Mutating a nanobody against dodecin

The target is dodecin, a small flavin-binding protein, and the binder is a nanobody of 120 residues.

Target sequence: MAVLKVIEVLSNSDKSWEDATKKAVKEASKTVKNIRSVYVQDQSAIVNGDDVTEFRVALKLTFEVK

Starting nanobody: QVQLQESGGGLVQAGGSLRLSCAASGSTSGILVMGWYRQAPGKEREQVAGITYNGRTDYADSVKGRFTISRDNDTVYLQMNSLKPEDTAVYYCAAARFFLSFSGTEYDYWGQGTQVTVSS

Predicted complex (target, then binder):
């Protein structure tokens, strides 16, 4: 019987929320195996002057443990 | 490159209080979590407290109810109340650009440490 677990991950990017999400999965995969899905819980951004300079994501990663 | 500078350490009587500060400077964009660690002589460095950019906090069991971590922009504080001799250690500030649970986060940047000494 497979067990699914969920962990919270925070990541960012200077390009986009999509890039931040992709980077988070790659980085998490170095220590978390069998990642099956990502739920995007929150998206936020940092504004400096008139520019968005950082895209932040709070994610729930679901992975399989046997 | 990020530089972390701790301040606020010193000598204090048991039962007393200290407030540590950690100022981050340099390329601080992208720091998502900051924390405090401590190392007593002859012991391994241990986590004391951590705080994420979205306000999540965690504390070691030995300091819960006595210590409070907080953040104001690029500065992180550790309010230490009801200090005990066993809190004596060098306290280090740490920061990371990726958060994977408090126990699973590898910190990228570390300060030089500030000494806290609690006398009986």
């Amino acid at each position: 019987m497979a067990v699914l677990k969920v962990i919270e991950v925070l990541s960012n990017s200077d390009k986009s929320w999509e890039d931040a999400t992709k980077k988070a999965v790659k980085e998490a995969s170095k220590t978390v195996k069998n990642i099956r899905s990502v739920y995007v819980q929150d998206q936020s951004a940092i504004v400096n002057g008139d520019d968005v300079t950082e895209f932040r994501v709070a994610l729930k990663l679901t992975f399989e443990v046997k | 490159q990020v530089q972390l500078q701790e301040s606020g350490g010193g000598l204090v009587q048991a039962g007393g209080s200290l407030r540590l500060s950690c100022a981050a400077s340099g390329s601080t964009s992208g720091i998502l979590v900051m924390g405090w660690y401590r190392q007593a002589p002859g012991k391994e460095r241990e986590q004391v407290a951590g705080i994420t950019y979205n306000g999540r906090t965690d504390y070691a069991d030995s300091v819960k109810g006595r210590f409070t971590i907080s953040r104001d922009n690029d500065t992180v504080y550790l309010q230490m109340n009801s200090l005990k001799p066993e809190d004596t250690a060098v306290y280090y500030c740490a920061a990371a650009r990726f958060f994977l649970s408090f126990s699973g986060t590898e910190y990228d940047y570390w300060g030089q440490g500030t000494q806290v000494t609690v006398s009986s």

The site spans a stretch of the target's β-sheet, including Ile7 to Asn12, and the neighbouring helix around Ala24 to Thr31. Residues are numbered sequentially along each chain, without an antibody numbering scheme. All structures and binding outcomes here are computed by a model, and none is measured. Each variant is compared with the parent sequence, the best design up to that point, and mutations are always in the binder.

1. G30R and N54R. Gly30 in CDR1 hydrogen-bonds through its backbone to target Asn12 and Glu54, while Asn54 in CDR2 only grazes target Glu8, Leu10 and Ala58. Predicted binding is much stronger, and this variant becomes the parent sequence. Arg30 keeps the Asn12 bond and lies against both former partners. Arg54 forms salt bridges with target Glu8 and Asp42. Long, positive side chains probably suit this acidic surface, though neither mutation is tested alone.

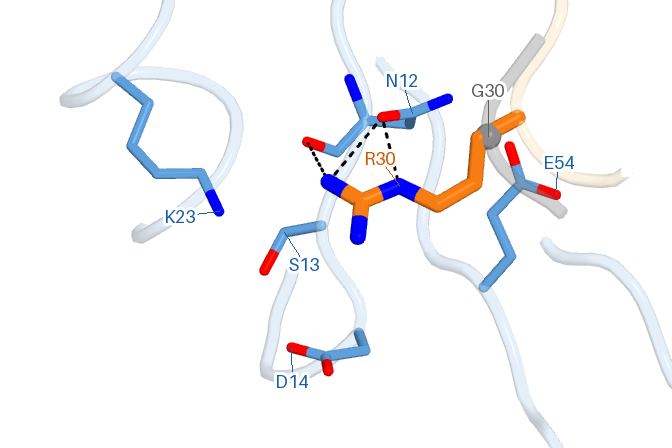
G30R beside target Asn12, Lys23 and Glu54, with the old side chain gray, the new one orange and target residues blue. Throughout, dashed lines are the polar contacts of just the one model drawn; only those that persist from model to model count as bonds in the text.

2. R30T and L100H. Arg30 rests on target Asn12 and Glu54, and Leu100 in CDR3 on target Ile7 and Val32. The variant comes out behind in the prediction. Thr30 retains only the backbone bond, and His100 trades its hydrophobic contacts for a hydrogen bond to target Thr31. Binder Ser101 also loses its backbone bond to target Glu8. Any of these losses could contribute.

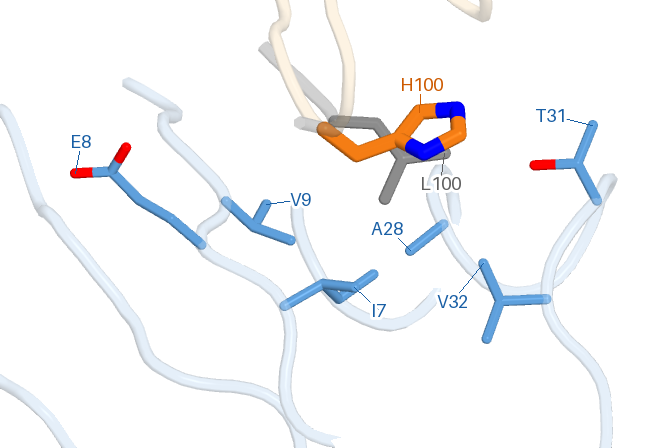
L100H with target Ile7, Thr31 and Val32.

3. S29T and F98L. Ser29 in CDR1 brushes target Glu54, while Phe98 in CDR3 sits between the target's strand (Val9, Ser11) and helix (Ala24, Glu27, Ala28). The variant is far less likely to bind, by the model, which finds no reliable placement for it. Leucine may fill that groove less well than an aromatic ring.

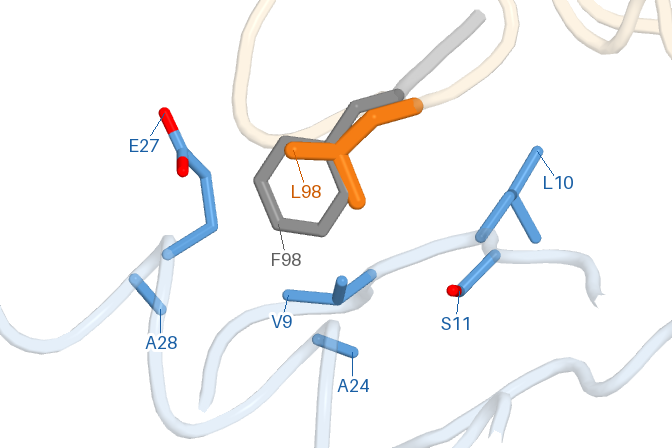
F98L with target Val9, Ser11, Ala24, Glu27 and Ala28.

4. F98V and F99Y. Phe98 occupies the groove, and Phe99 lies on target Glu8 and Leu10, pairing its backbone with Leu10. The pair is predicted to weaken binding greatly. Tyr99 preserves the old contacts, but Val98 reaches only target Glu27, and binder Leu100 slips off target Ile7 and Val32. The underfilled groove is the likelier cause.

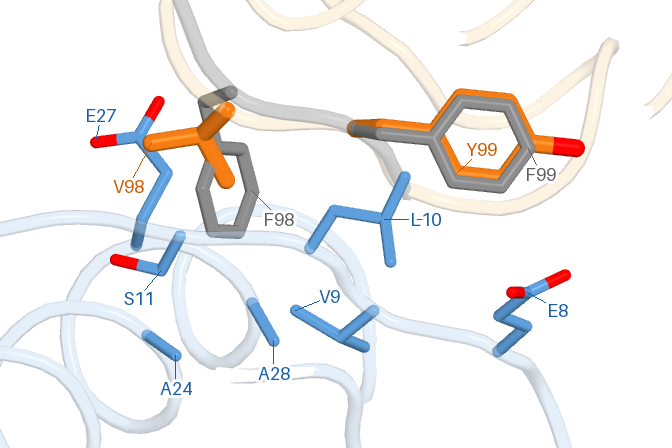
F98V and F99Y with target Glu8, Leu10, Ala24 and Glu27.

5. S29T and L32V. Ser29 is marginal at target Glu54, whereas Leu32 in CDR1 covers target Leu10, Ser11, Asn12 and Arg56. This variant ranks far worse. Thr29 gains contact with target Ile46 and Arg56, but Val32 touches only Leu10. Valine seems too short to span this part of the sheet.

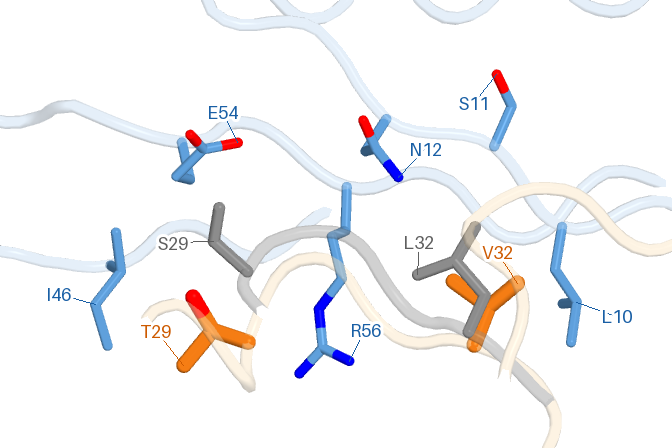
L32V and S29T with target Leu10, Asn12, Ile46 and Arg56.

6. L32F and L100W. Leu32 lies across the sheet around target Leu10, and Leu100 meets target Ile7 and Val32. Predicted binding is much weaker, with no dependable pose. Both replacements are bulkier, so crowding at either position is plausible.

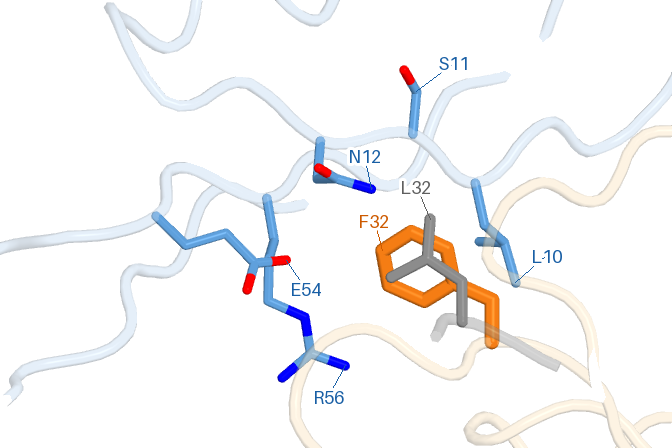
L32F with target Leu10, Ser11, Asn12 and Arg56.

7. L32P and R97N. Leu32 covers target Leu10 to Asn12, and Arg97 in CDR3 just reaches Asn12. The variant falls far behind in the prediction, and its position on the target is uncertain. Proline has less reach than leucine and constrains the backbone, which may disturb CDR1.

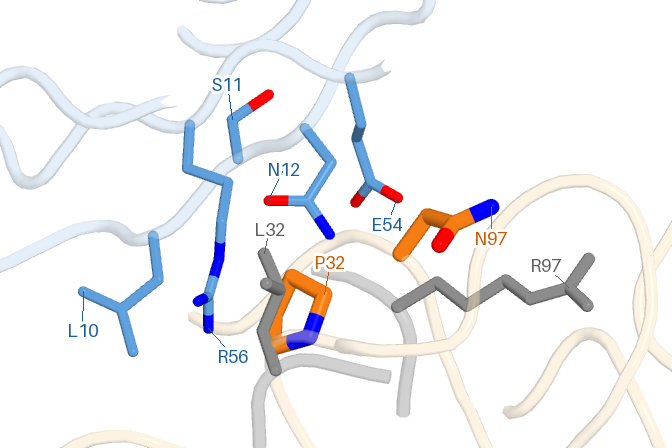
L32P and R97N with target Leu10, Asn12 and Arg56.

8. Y53S and R97L. Tyr53 in CDR2 leans on target Leu10 and Arg56, while Arg97 skims target Asn12. By the model, binding is much less likely, and no convincing complex emerges. Serine probably cannot replace the broad ring against those long side chains, although R97L may share the cost.

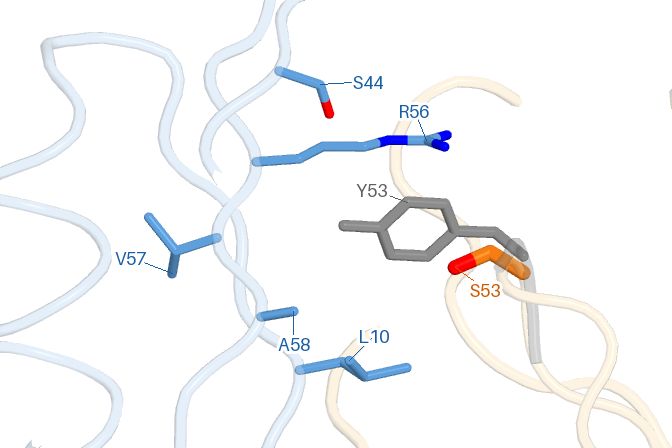
Y53S with target Leu10 and Arg56.

9. R97S and F98Y. Arg97 is peripheral, near target Asn12, and Phe98 fills the groove between strand and helix. The variant ranks much worse. Ser97 remains peripheral. Tyr98 hydrogen-bonds to the backbone of target Ala24 and Ala28 but loses Ser11, and the backbone bond from binder Ser101 to target Glu8 disappears. The added hydroxyl may displace the loop in a groove better sized for phenylalanine.

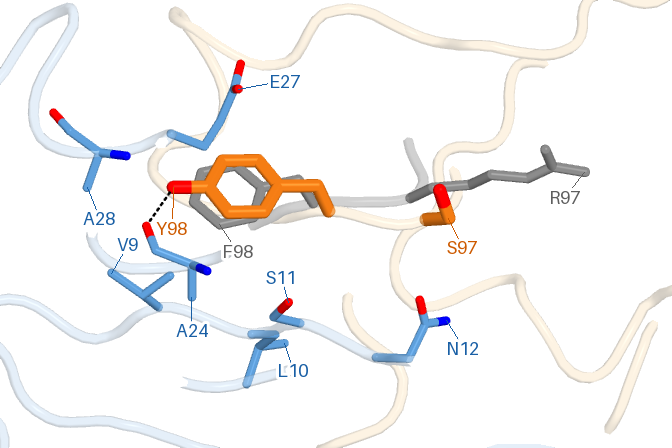
F98Y and R97S with target Ser11, Asn12, Ala24 and Ala28.

10. S29G and T52Q. Ser29 grazes target Glu54, and Thr52 in CDR2 touches target Leu10. Predicted binding is far weaker. Gly29 makes no lasting contact, Gln52 keeps Leu10 and adds a hydrogen bond to target Glu8, and binder Leu100 leaves target Val32. These modest shifts do not explain so large a drop.

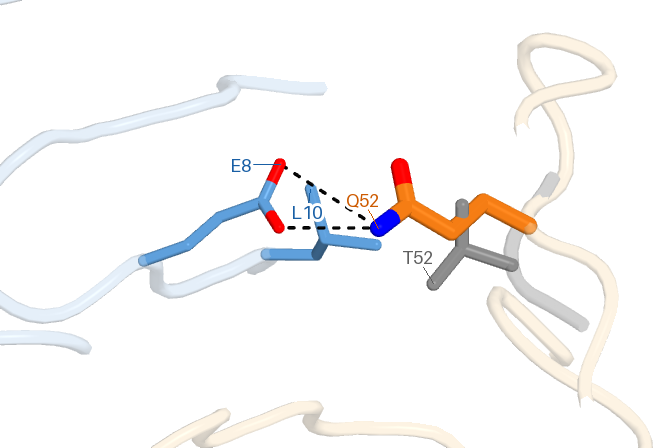
T52Q with target Glu8 and Leu10.

11. R97E and F102W. Arg97 scarcely meets target Asn12, and Phe102 in CDR3 has no persistent contact. The variant comes out ahead in the prediction and becomes the parent sequence. Glu97 and Trp102 engage the target no more than their predecessors, so the contacts leave the gain unexplained.

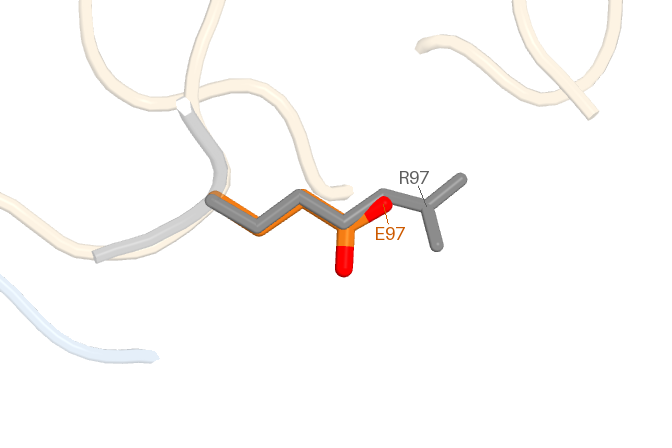
R97E, with no target residue close enough to be drawn.

12. E97T and L100V. Glu97 sits at the fringe by target Asn12, and Leu100 now touches target Ile7, Ala28 and Val32. The mutations are predicted to weaken binding sharply. Thr97 stays at the fringe, while Val100 contacts target Val9 and Ala28 and misses Ile7 and Val32. Valine's shorter, branched shape or the lost charge at position 97 could be responsible.

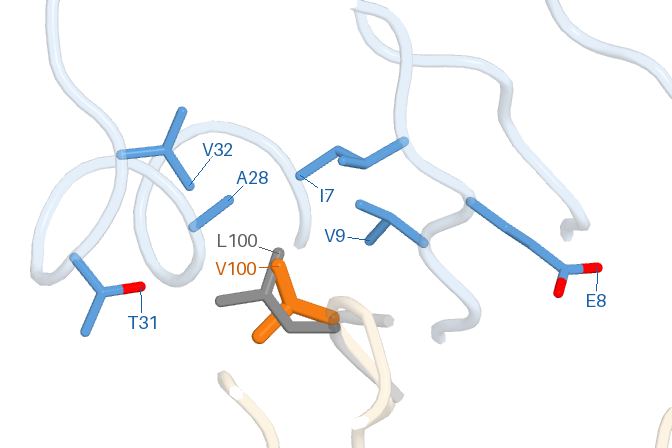
L100V with target Ile7, Val9, Ala28 and Val32.

13. S103P and E106D. Neither Ser103 nor Glu106, both in CDR3, touches the target consistently. This variant is more likely to bind, by the model, and takes over as the parent sequence. Pro103 rests on target Thr31, while Asp106 remains free. Binder Trp102 now reaches target Ile7 as Leu100 withdraws from it, and Ser101 engages target Glu8 more fully. Proline may hold the loop in a favorable shape, though its effect is not separated from E106D.

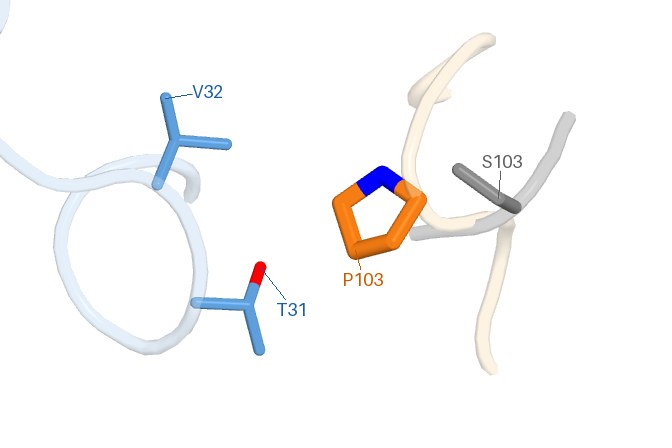
S103P with target Thr31 and Val32, the old binder laid onto the new pose.

14. R54H and F99N. Arg54 bridges target Glu8 and Asp42, and Phe99 lies on target Glu8 and Leu10. The variant ranks far worse and cannot be placed with confidence. Histidine is shorter than arginine and mostly uncharged, and asparagine lacks the ring, so both ionic and nonpolar contacts probably suffer.

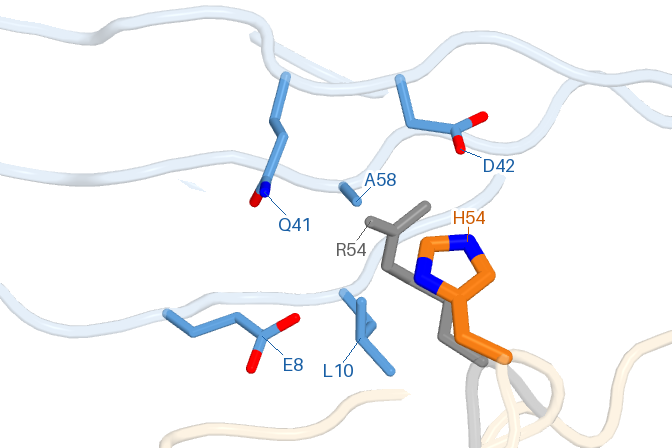
R54H with target Glu8, Asp42 and Ala58.

15. R54N and W102L. Arg54 pairs with target Glu8 and Asp42, and Trp102 in this parent sequence covers target Lys5, Ile7, Val32 and Phe63. Predicted binding is much weaker. Asn54 makes only glancing contacts, Leu102 keeps just Ile7, and binder Pro103 comes off target Thr31. The missing salt bridges and the smaller hydrophobic cover probably both matter.

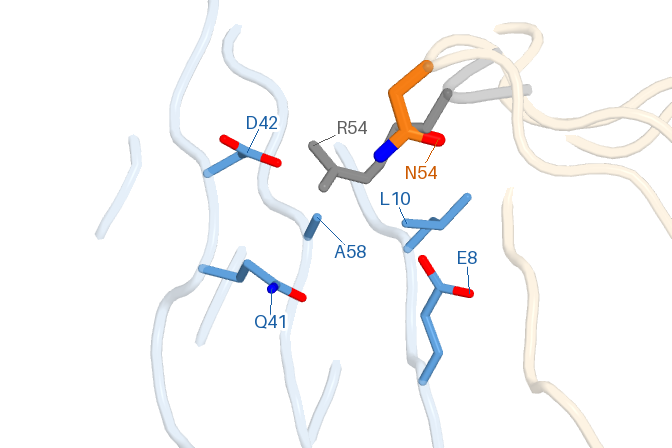
R54N with target Glu8, Asp42 and Ala58.

16. S29H and L100Q. Ser29 now makes a backbone hydrogen bond to target Arg56, and Leu100 touches target Val32. The variant comes out about level in the prediction, and the parent sequence stays. His29 keeps the bond and adds contact with target Glu54, while Gln100 hydrogen-bonds to target Thr31. With binder Trp102 covering the hydrophobic patch, position 100 may now tolerate a polar side chain.

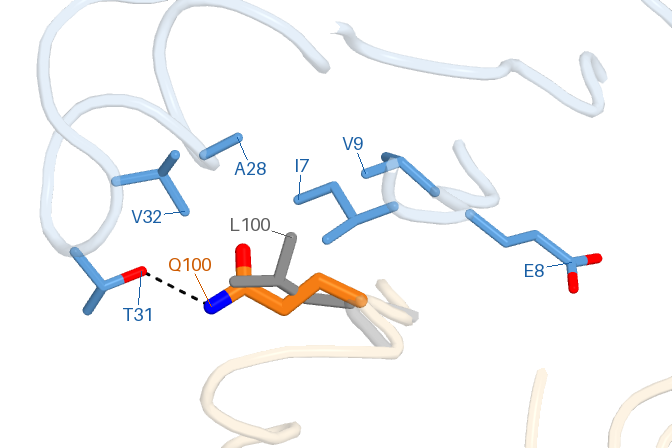
L100Q with target Thr31 and Val32.

The best design overall is variant 13, carrying G30R, N54R, R97E, F102W, S103P and E106D. Its modelled interface is confident, and its predicted binding is much stronger than that of the starting nanobody.

Final sequence: QVQLQESGGGLVQAGGSLRLSCAASGSTSRILVMGWYRQAPGKEREQVAGITYRGRTDYADSVKGRFTISRDNDTVYLQMNSLKPEDTAVYYCAAAEFFLSWPGTDYDYWGQGTQVTVSS

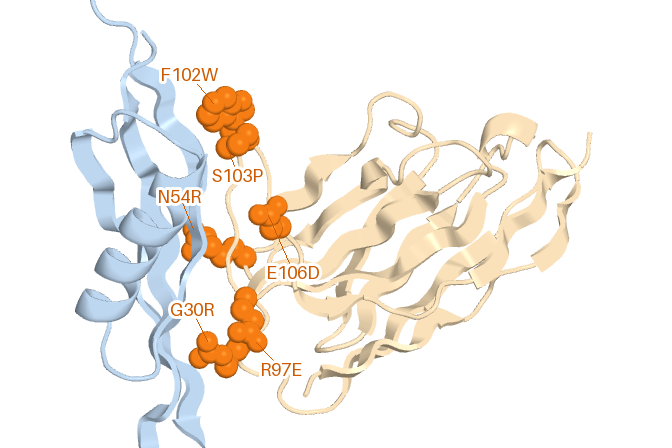
The final complex, with the target pale blue, the binder pale orange and side chains that differ from the start as orange spheres.

Against this target, the predictions favor a binder that pairs its CDR3 backbone with the target strand, Phe99 with Leu10 and Ser101 with Glu8, and sets Phe98 in the groove between strand and helix. Binder Leu32, Thr52, Tyr53 and Phe99 surround target Leu10. Arginines suit the acidic residues: in the final model, binder Arg54 bridges target Glu8 and Asp42, binder Arg56 also pairs with Glu8, and binder Arg30 pairs with target Glu54. A large aromatic at binder position 102 covers the patch around target Ile7, Val32 and Phe63, with Pro103 alongside on target Thr31.

The predictions argue against resizing binder Leu32 or Phe98, adding a hydroxyl to Phe98, shrinking Tyr53 or Trp102, and removing the charge of Arg54. New hydrogen bonds do not reliably make up for lost packing. Because every variant carries paired mutations, these preferences for single positions remain inferences.